Mutating an antibody Fv against a UPF0033 domain

The target is a UPF0033 domain-containing protein from Bacillota: MEIDVRGLSCPIPVIRTKAAVEKGEKSLLIMGDTEVARENVAKYLKGAGFSIVDNGVENGVWCIKAEK

The starting Fv, numbered sequentially along each chain: VH: QVQLPESGPRLVKPSETLSLTCSVSGESIIGDTLGWTWIRQHPGKGLEWIGNIYLNGVAEYSPSLKTRLTISIDTSKNQFYLRLNSATAADTAVYYCARINYLDYDSDHWGFGMDVWGQGTTVTVSS VL: DIVMTQSPLSLPVTPGEPASISCRSSQSLQASDGDNFLDWYLQKPGQSPQLLIYLASNRFSGVPDRFSGSGSGTYFTLKISRVEAEDVGVYYCMQVLSDPRTFGQGTKVEIK

This is the structural model for those sequences.
Amino acid sequence: MEIDVRGLSCPIPVIRTKAAVEKGEKSLLIMGDTEVARENVAKYLKGAGFSIVDNGVENGVWCIKAEK
Amino acid sequence: QVQLPESGPRLVKPSETLSLTCSVSGESIIGDTLGWTWIRQHPGKGLEWIGNIYLNGVAEYSPSLKTRLTISIDTSKNQFYLRLNSATAADTAVYYCARINYLDYDSDHWGFGMDVWGQGTTVTVSS
Amino acid sequence: DIVMTQSPLSLPVTPGEPASISCRSSQSLQASDGDNFLDWYLQKPGQSPQLLIYLASNRFSGVPDRFSGSGSGTYFTLKISRVEAEDVGVYYCMQVLSDPRTFGQGTKVEIK
């Protein structure tokens, strides 16, 4: 599942990620543009039992790929 | 019942540091996905957002205050803090702390908001 | 910064009559998924602010149903279907889409 949280301030990115996880999604790709949101989303996913497969920044956009 | 009393000196001299404590009672400050905020209100004026702190210790600051501002959390004391360096008379205000909480109004839709506020503490910056 | 502009700034009301407060933002508050990140708060005299409405239209728990929020994008309205004496105070809209989070100037509602 792909989740685009660019332009959204905290805690919105975590809330959107949480909604997808609670629907039972086990493979996520999340895109955002603030470092605070990147850190909060990654922490949430680790606490929810996901493995962070990729976590990088390209052209001011961060992308987290996570799988459970 | 969650309560958020603010505390700290009521009078701060110009150029000194304004320091406030928000004490969280009735729940642990380390709750899943909860954030904490500081808001102030100048005399006879509206509300101004100061900043947020999240459970991982990461803070966000109002750009107008960022160079003087630190918000921090102490999980062992169940408190979070506001520190504003180089105070001026323009920092005279009522300071509120508040909880940022999830608001679940539908089984498949999530919101958030400042659902619990402290009573406010008045800080005067004056010689 | 997103500038929030409230109208009117002062609203004298007669109890039992409706009241309406508008809030306009300098940029859209609607996210790509359709949600509008606009909250309403009430500060009663001598009290801390309290949450009334979140995501433009959702009443917070315990808020009477005479309060309703509507709007999208850059224009939002808070309505009180029948004003009661305990509804006096200053109403603030707040955008929570982007930093810095910003409030409107406030609308003072008072009994005339």

Every structure and binding outcome here is a computer prediction rather than a measurement.

We begin with light S32N in CDR-L1, where the serine has no steady contact with the target. Does this mutation improve predicted binding? No, it makes no real difference. The asparagine only grazes target Asp4, probably too little to matter, and the starting design remains the incumbent.

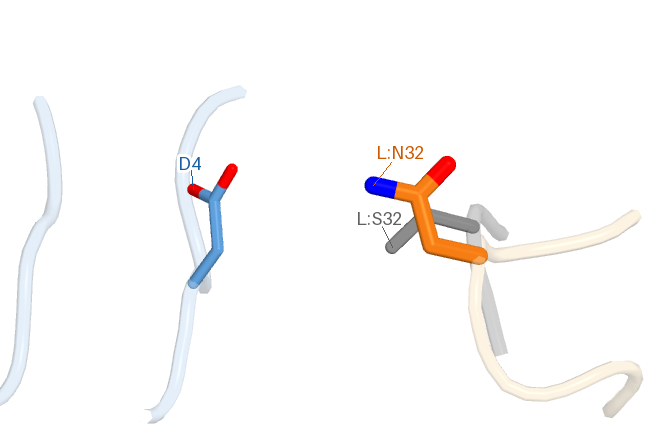
Light S32N near target Asp4, with the old side chain gray, the new one orange and the target blue. The close-ups each come from a single predicted structure, whose polar contacts are dashed; the description keeps to bonds found in a majority of the models.

Light Ser98 and Asp99, in CDR-L3, both brush target Ser9. With S98P and D99Y, is the antibody predicted to bind better or worse than the incumbent? Neither; about the same. Both replacements still only brush Ser9, and heavy Tyr54 loses its hydrogen bond to the backbone of target Cys10 at no evident cost. Neither mutation is kept.

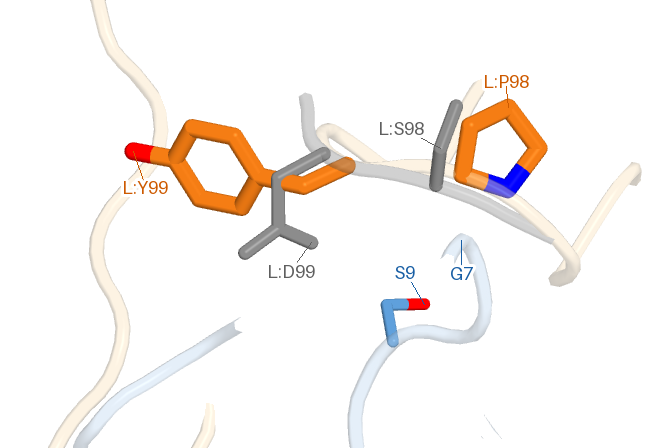
Light S98P and D99Y beside target Gly7 and Ser9.

Heavy Ala59 in CDR-H2 skims target Val36, while heavy Tyr102 in CDR-H3 rests against target Ile15 and Lys18. Would A59L with Y102D be expected to bind less well than the incumbent? No, comparable binding is predicted. Leu59 makes no steady contact, and Asp102 trades the ring's packing for a salt bridge with Lys18. Heavy Tyr54 and Val58 also pick up target Pro11 and Asn40, respectively. Gains and losses may cancel, and the incumbent stays.

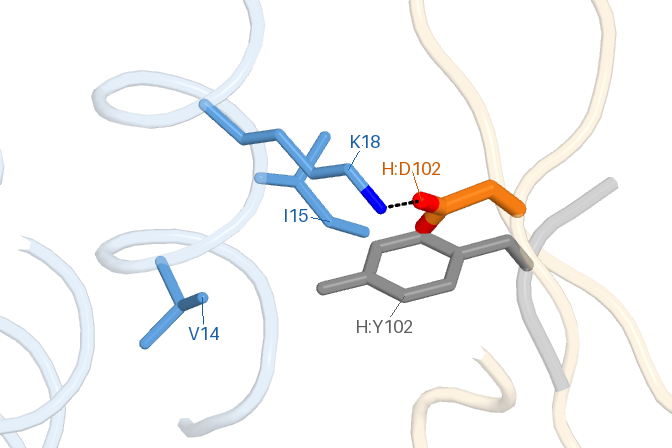
Heavy Y102D with target Val14, Ile15 and Lys18.

In CDR-L3, light Leu97 hydrogen-bonds through its backbone to target Ser9, and light Arg101 bonds to the backbone of target Cys10. Weaker or stronger in the prediction: the antibody with L97I and R101K? Far stronger. Ile97 keeps the backbone bonds and adds packing against target Leu8, while Lys101 bonds to both Ser9 and Cys10. The branched isoleucine and slimmer lysine seem to fit this target loop more closely, though we cannot divide the credit. This is the new incumbent.

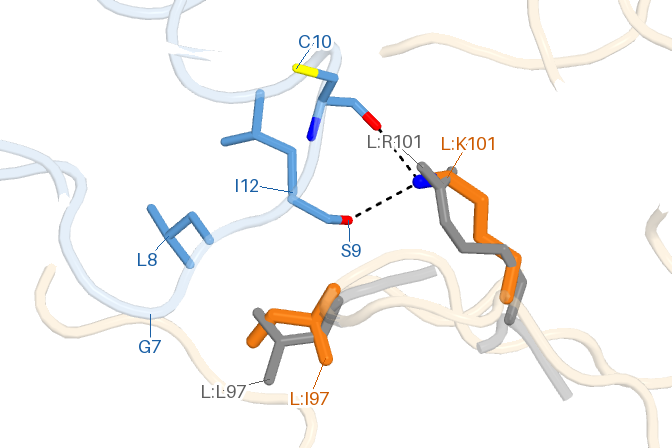
Light L97I and R101K along target Gly7, Leu8, Ser9, Cys10 and Ile12.

In this incumbent, the backbone of light Ser98 hydrogen-bonds to target Ser9. Does S98P, now on its own, make a better predicted binder? No, a far worse one, and it is dropped. Pro98 loses the bond and hardly meets Ser9. Proline restricts the backbone and has no amide hydrogen, which may disturb the loop's fit. When we tried it earlier, there was no such bond to lose.

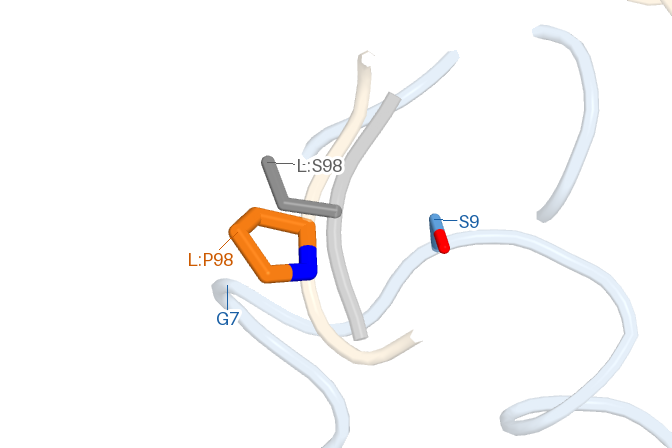
Light S98P beside target Gly7 and Ser9.

Back in CDR-H3, heavy Ile100 grazes target Pro11, and heavy Tyr102 lies against target Ile15 and Lys18. Would I100F with Y102L be predicted to bind better or worse than the incumbent? Much worse, so both are discarded. Phe100 finds no steady contact, and Leu102 retains only Ile15. Losing Lys18 may hurt, as may accommodating a bulky ring at 100.

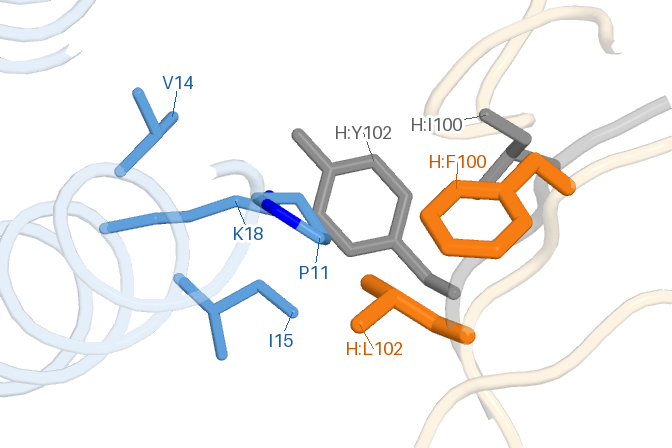
Heavy I100F and Y102L with target Pro11, Val14, Ile15 and Lys18.

Heavy Gly111 in CDR-H3 just reaches target Ile15, and light Ser98 has its backbone bond to target Ser9. Would one anticipate a drop in predicted binding from heavy G111Y with light S98A? Yes, a large drop is predicted, and the incumbent stands. Tyr111 gains no steady contact, and Ala98 loses the bond. Since alanine has an amide hydrogen, serine itself may help position that backbone, although replacing the flexible glycine could also explain the drop.

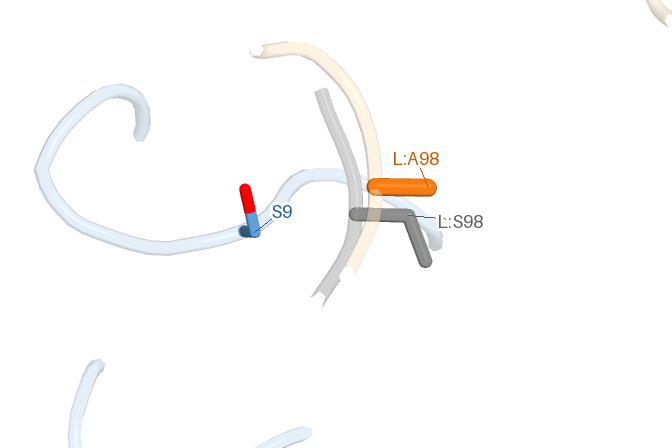
Light S98A next to target Ser9.

Heavy Tyr54 in CDR-H2 sits against target Cys10, Pro11 and Asn40. Weaker or stronger in the model: Y54N? Far weaker, so the tyrosine stays. Asparagine only skims target Cys10, Val36 and Asn40. Although heavy Trp110 gains a backbone bond to target Arg16, light Val96 and Ile97 each lose one to target Ser9. The large ring probably fills space that asparagine cannot, steadying the light chain's grip as well.

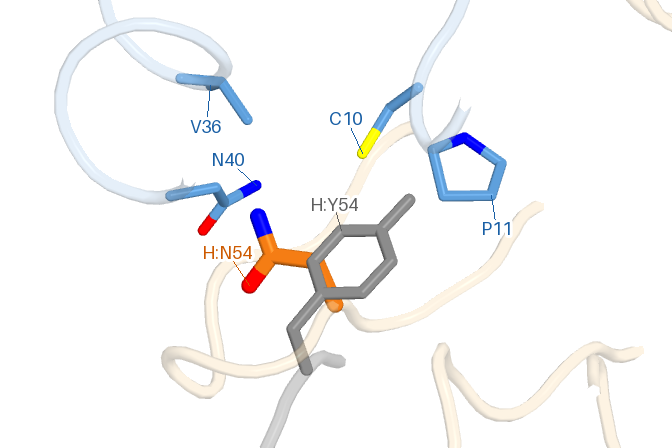
Heavy Y54N among target Cys10, Pro11, Val36 and Asn40.

The next round pairs heavy Y102N, replacing the ring on target Ile15 and Lys18, with light V96I, at a CDR-L3 residue whose backbone bonds to target Ser9. Does the pair improve predicted binding? No, it worsens it, and is set aside. Ile96 preserves the bond, but Asn102 scarcely reaches Lys18. Suspicion falls on the asparagine, which gives up packing without offering a charge in return.

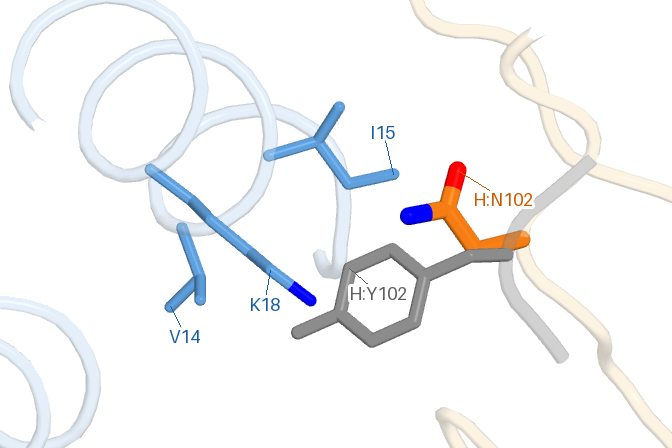
Heavy Y102N with target Val14, Ile15 and Lys18.

Heavy Phe112 in CDR-H3 nestles against target Pro11, Ile12 and Ile15. Combine F112Y with light S98D, at the serine bonded to target Ser9: is predicted binding better or worse? Worse than the incumbent, which stays. Tyr112 keeps the same partners and heavy Trp110 gains a backbone bond to target Arg16, but light Asp98 and Val96 both lose their Ser9 bonds. That points toward CDR-L3, without clearing a hydroxyl added to a hydrophobic patch.

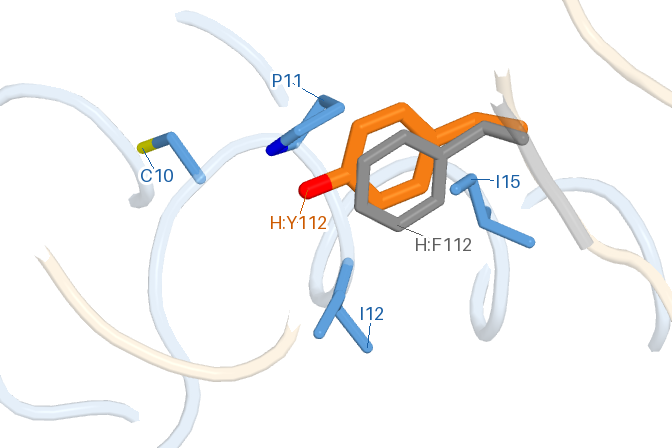
Heavy F112Y against target Cys10, Pro11, Ile12 and Ile15.

Heavy Leu34 in CDR-H1 covers target Pro11 and Ile15, and heavy Glu60 in CDR-H2 leans on target Val36. Would the variant with L34T and E60G be expected to bind less well than the incumbent? Yes, predicted binding is much weaker, and neither mutation is retained. Thr34 only grazes Pro11, and Gly60 has no steady contact. Shortening both side chains probably leaves hydrophobic target surface uncovered.

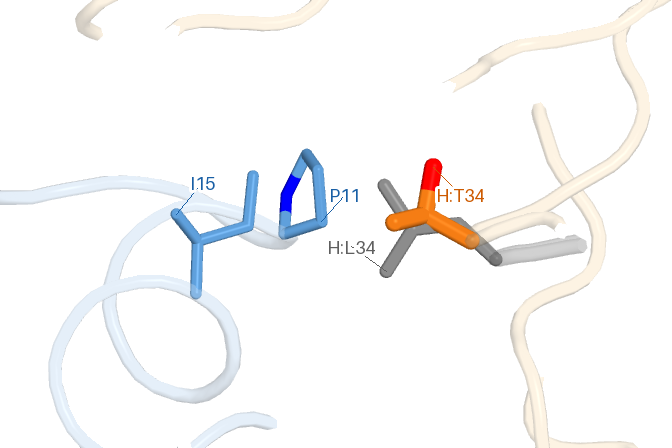
Heavy L34T near target Pro11 and Ile15.

Now take heavy F112R, at the ring touching target Pro11, Ile12 and Ile15, with light S98G, at the serine bonded to target Ser9. Weaker or stronger, by prediction? Far weaker, and the incumbent holds. The model cannot place this variant reliably, so we have no contacts to read. A charge on a hydrophobic patch and a loosened CDR-L3 are both plausible causes.

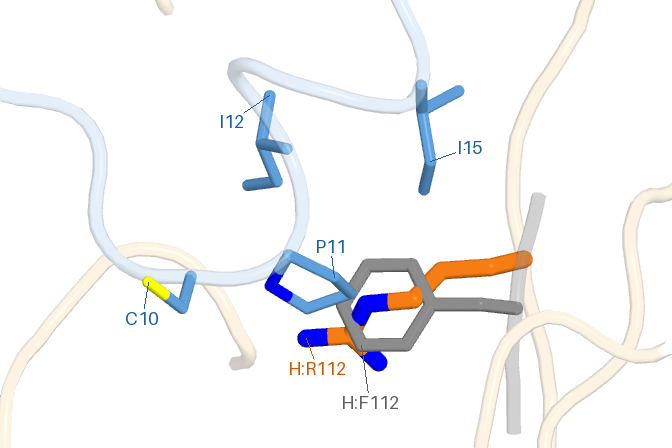
Heavy F112R with target Cys10, Pro11, Ile12 and Ile15.

Heavy Asn56 in CDR-H2 hydrogen-bonds to target Asn40 and lies against target Lys43, while heavy Tyr102 still rests on target Ile15 and Lys18. Do N56G and Y102E make a better predicted binder? Yes, they do, giving us a new incumbent. Gly56 bonds to Lys43 through its backbone, and Glu102 both packs against Lys18 and forms a salt bridge with it. Being longer than aspartate, glutamate may supply charge and packing together, though the glycine could account for the gain.

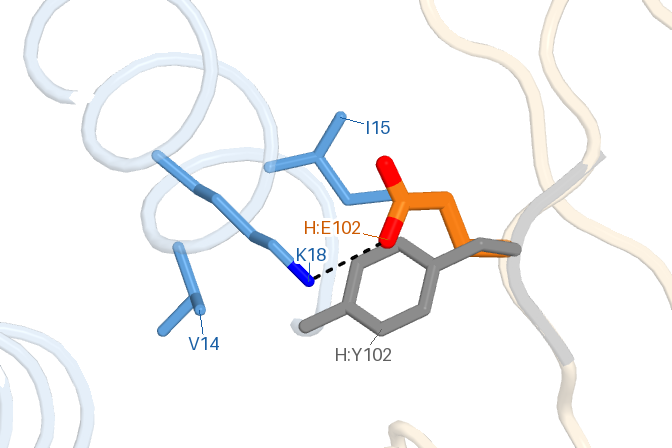
Heavy Y102E with target Val14, Ile15 and Lys18.

Light Phe37 in CDR-L1 presses on target Ile12. Would F37Q be expected to bind better or worse than the incumbent? Much worse, so phenylalanine stays. Glutamine still contacts Ile12, and light Asp33 gains packing on target Arg16. However, light Asp35 loses its salt bridge to Arg16, and heavy Leu34 loses target Pro11. The ring likely suits Ile12 better than a polar amide does, and may brace its surroundings.

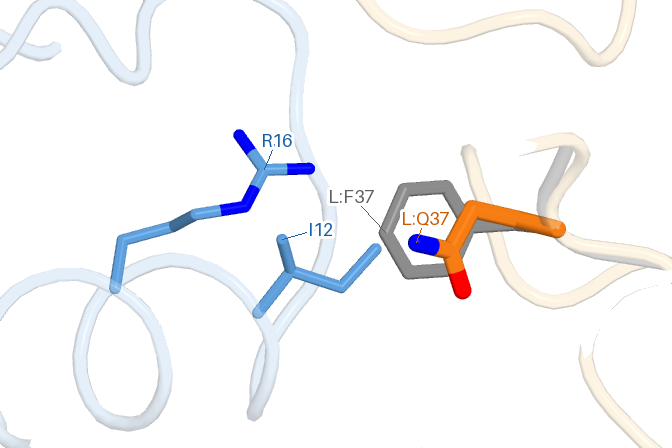
Light F37Q near target Ile12 and Arg16.

Light Asp99 in CDR-L3 makes only glancing contact with target Ser9. Would one anticipate a drop in predicted binding from D99T? No; it is predicted to bind better, and it is kept. Threonine's own contact is just as slight, but light Ser98 regains a backbone bond to Ser9, and heavy Leu55 now packs against target Tyr44. The benefit seems indirect, perhaps through the loop's shape.

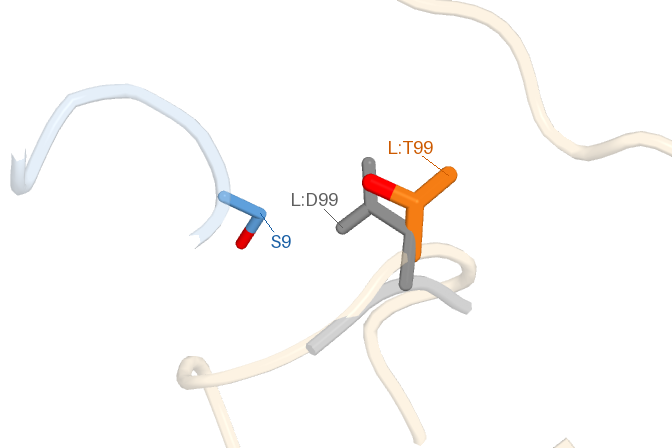
Light D99T beside target Ser9.

The best design overall carries heavy N56G and Y102E with light L97I, D99T and R101K. It is predicted to bind far better than the start, with a confidently modelled interface.

Its sequence: VH: QVQLPESGPRLVKPSETLSLTCSVSGESIIGDTLGWTWIRQHPGKGLEWIGNIYLGGVAEYSPSLKTRLTISIDTSKNQFYLRLNSATAADTAVYYCARINELDYDSDHWGFGMDVWGQGTTVTVSS VL: DIVMTQSPLSLPVTPGEPASISCRSSQSLQASDGDNFLDWYLQKPGQSPQLLIYLASNRFSGVPDRFSGSGSGTYFTLKISRVEAEDVGVYYCMQVISTPKTFGQGTKVEIK

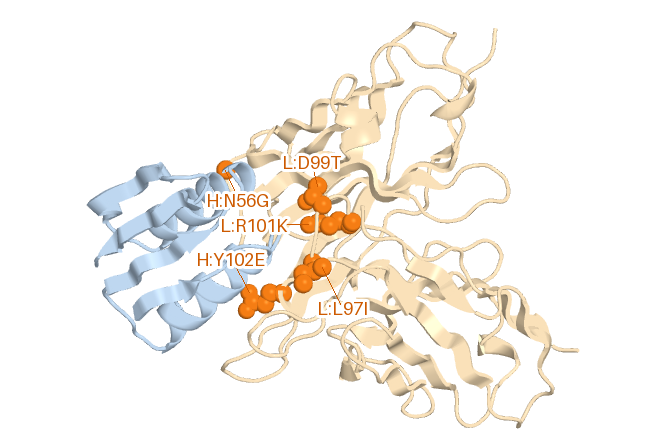
The final complex, with the target pale blue, the antibody pale orange and the mutated side chains as orange spheres.

So what does this target want? At its Leu8, Ser9 and Cys10 loop, the predictions favor backbone hydrogen bonds from light Val96, Ile97 and Ser98, with isoleucine packing at 97, threonine at 99 and lysine bonding from 101. Over target Pro11, Ile12 and Ile15, they favor large hydrophobic side chains: heavy Leu34, Tyr54 and Phe112, and light Phe37.

Around that patch, the favored design meets positive charge with acids: heavy Glu102 at target Lys18, heavy Asp108 at target Lys23, and light Asp33 and Asp35 at target Arg16. Heavy Trp110 covers target Lys18, Ala19 and Glu22, while heavy Leu55, Gly56 and Val58 line the helix running from target Val36 to Tyr44.

The predictions argue against small or polar replacements at heavy 54 and light 37, and against proline at light 98 once its backbone is engaged. On the less certain evidence of paired mutations, they also discourage other replacements of light Ser98, shortening heavy Leu34 and Glu60, a charge at heavy 112, leucine or asparagine at heavy 102, and added bulk at heavy 100 and 111.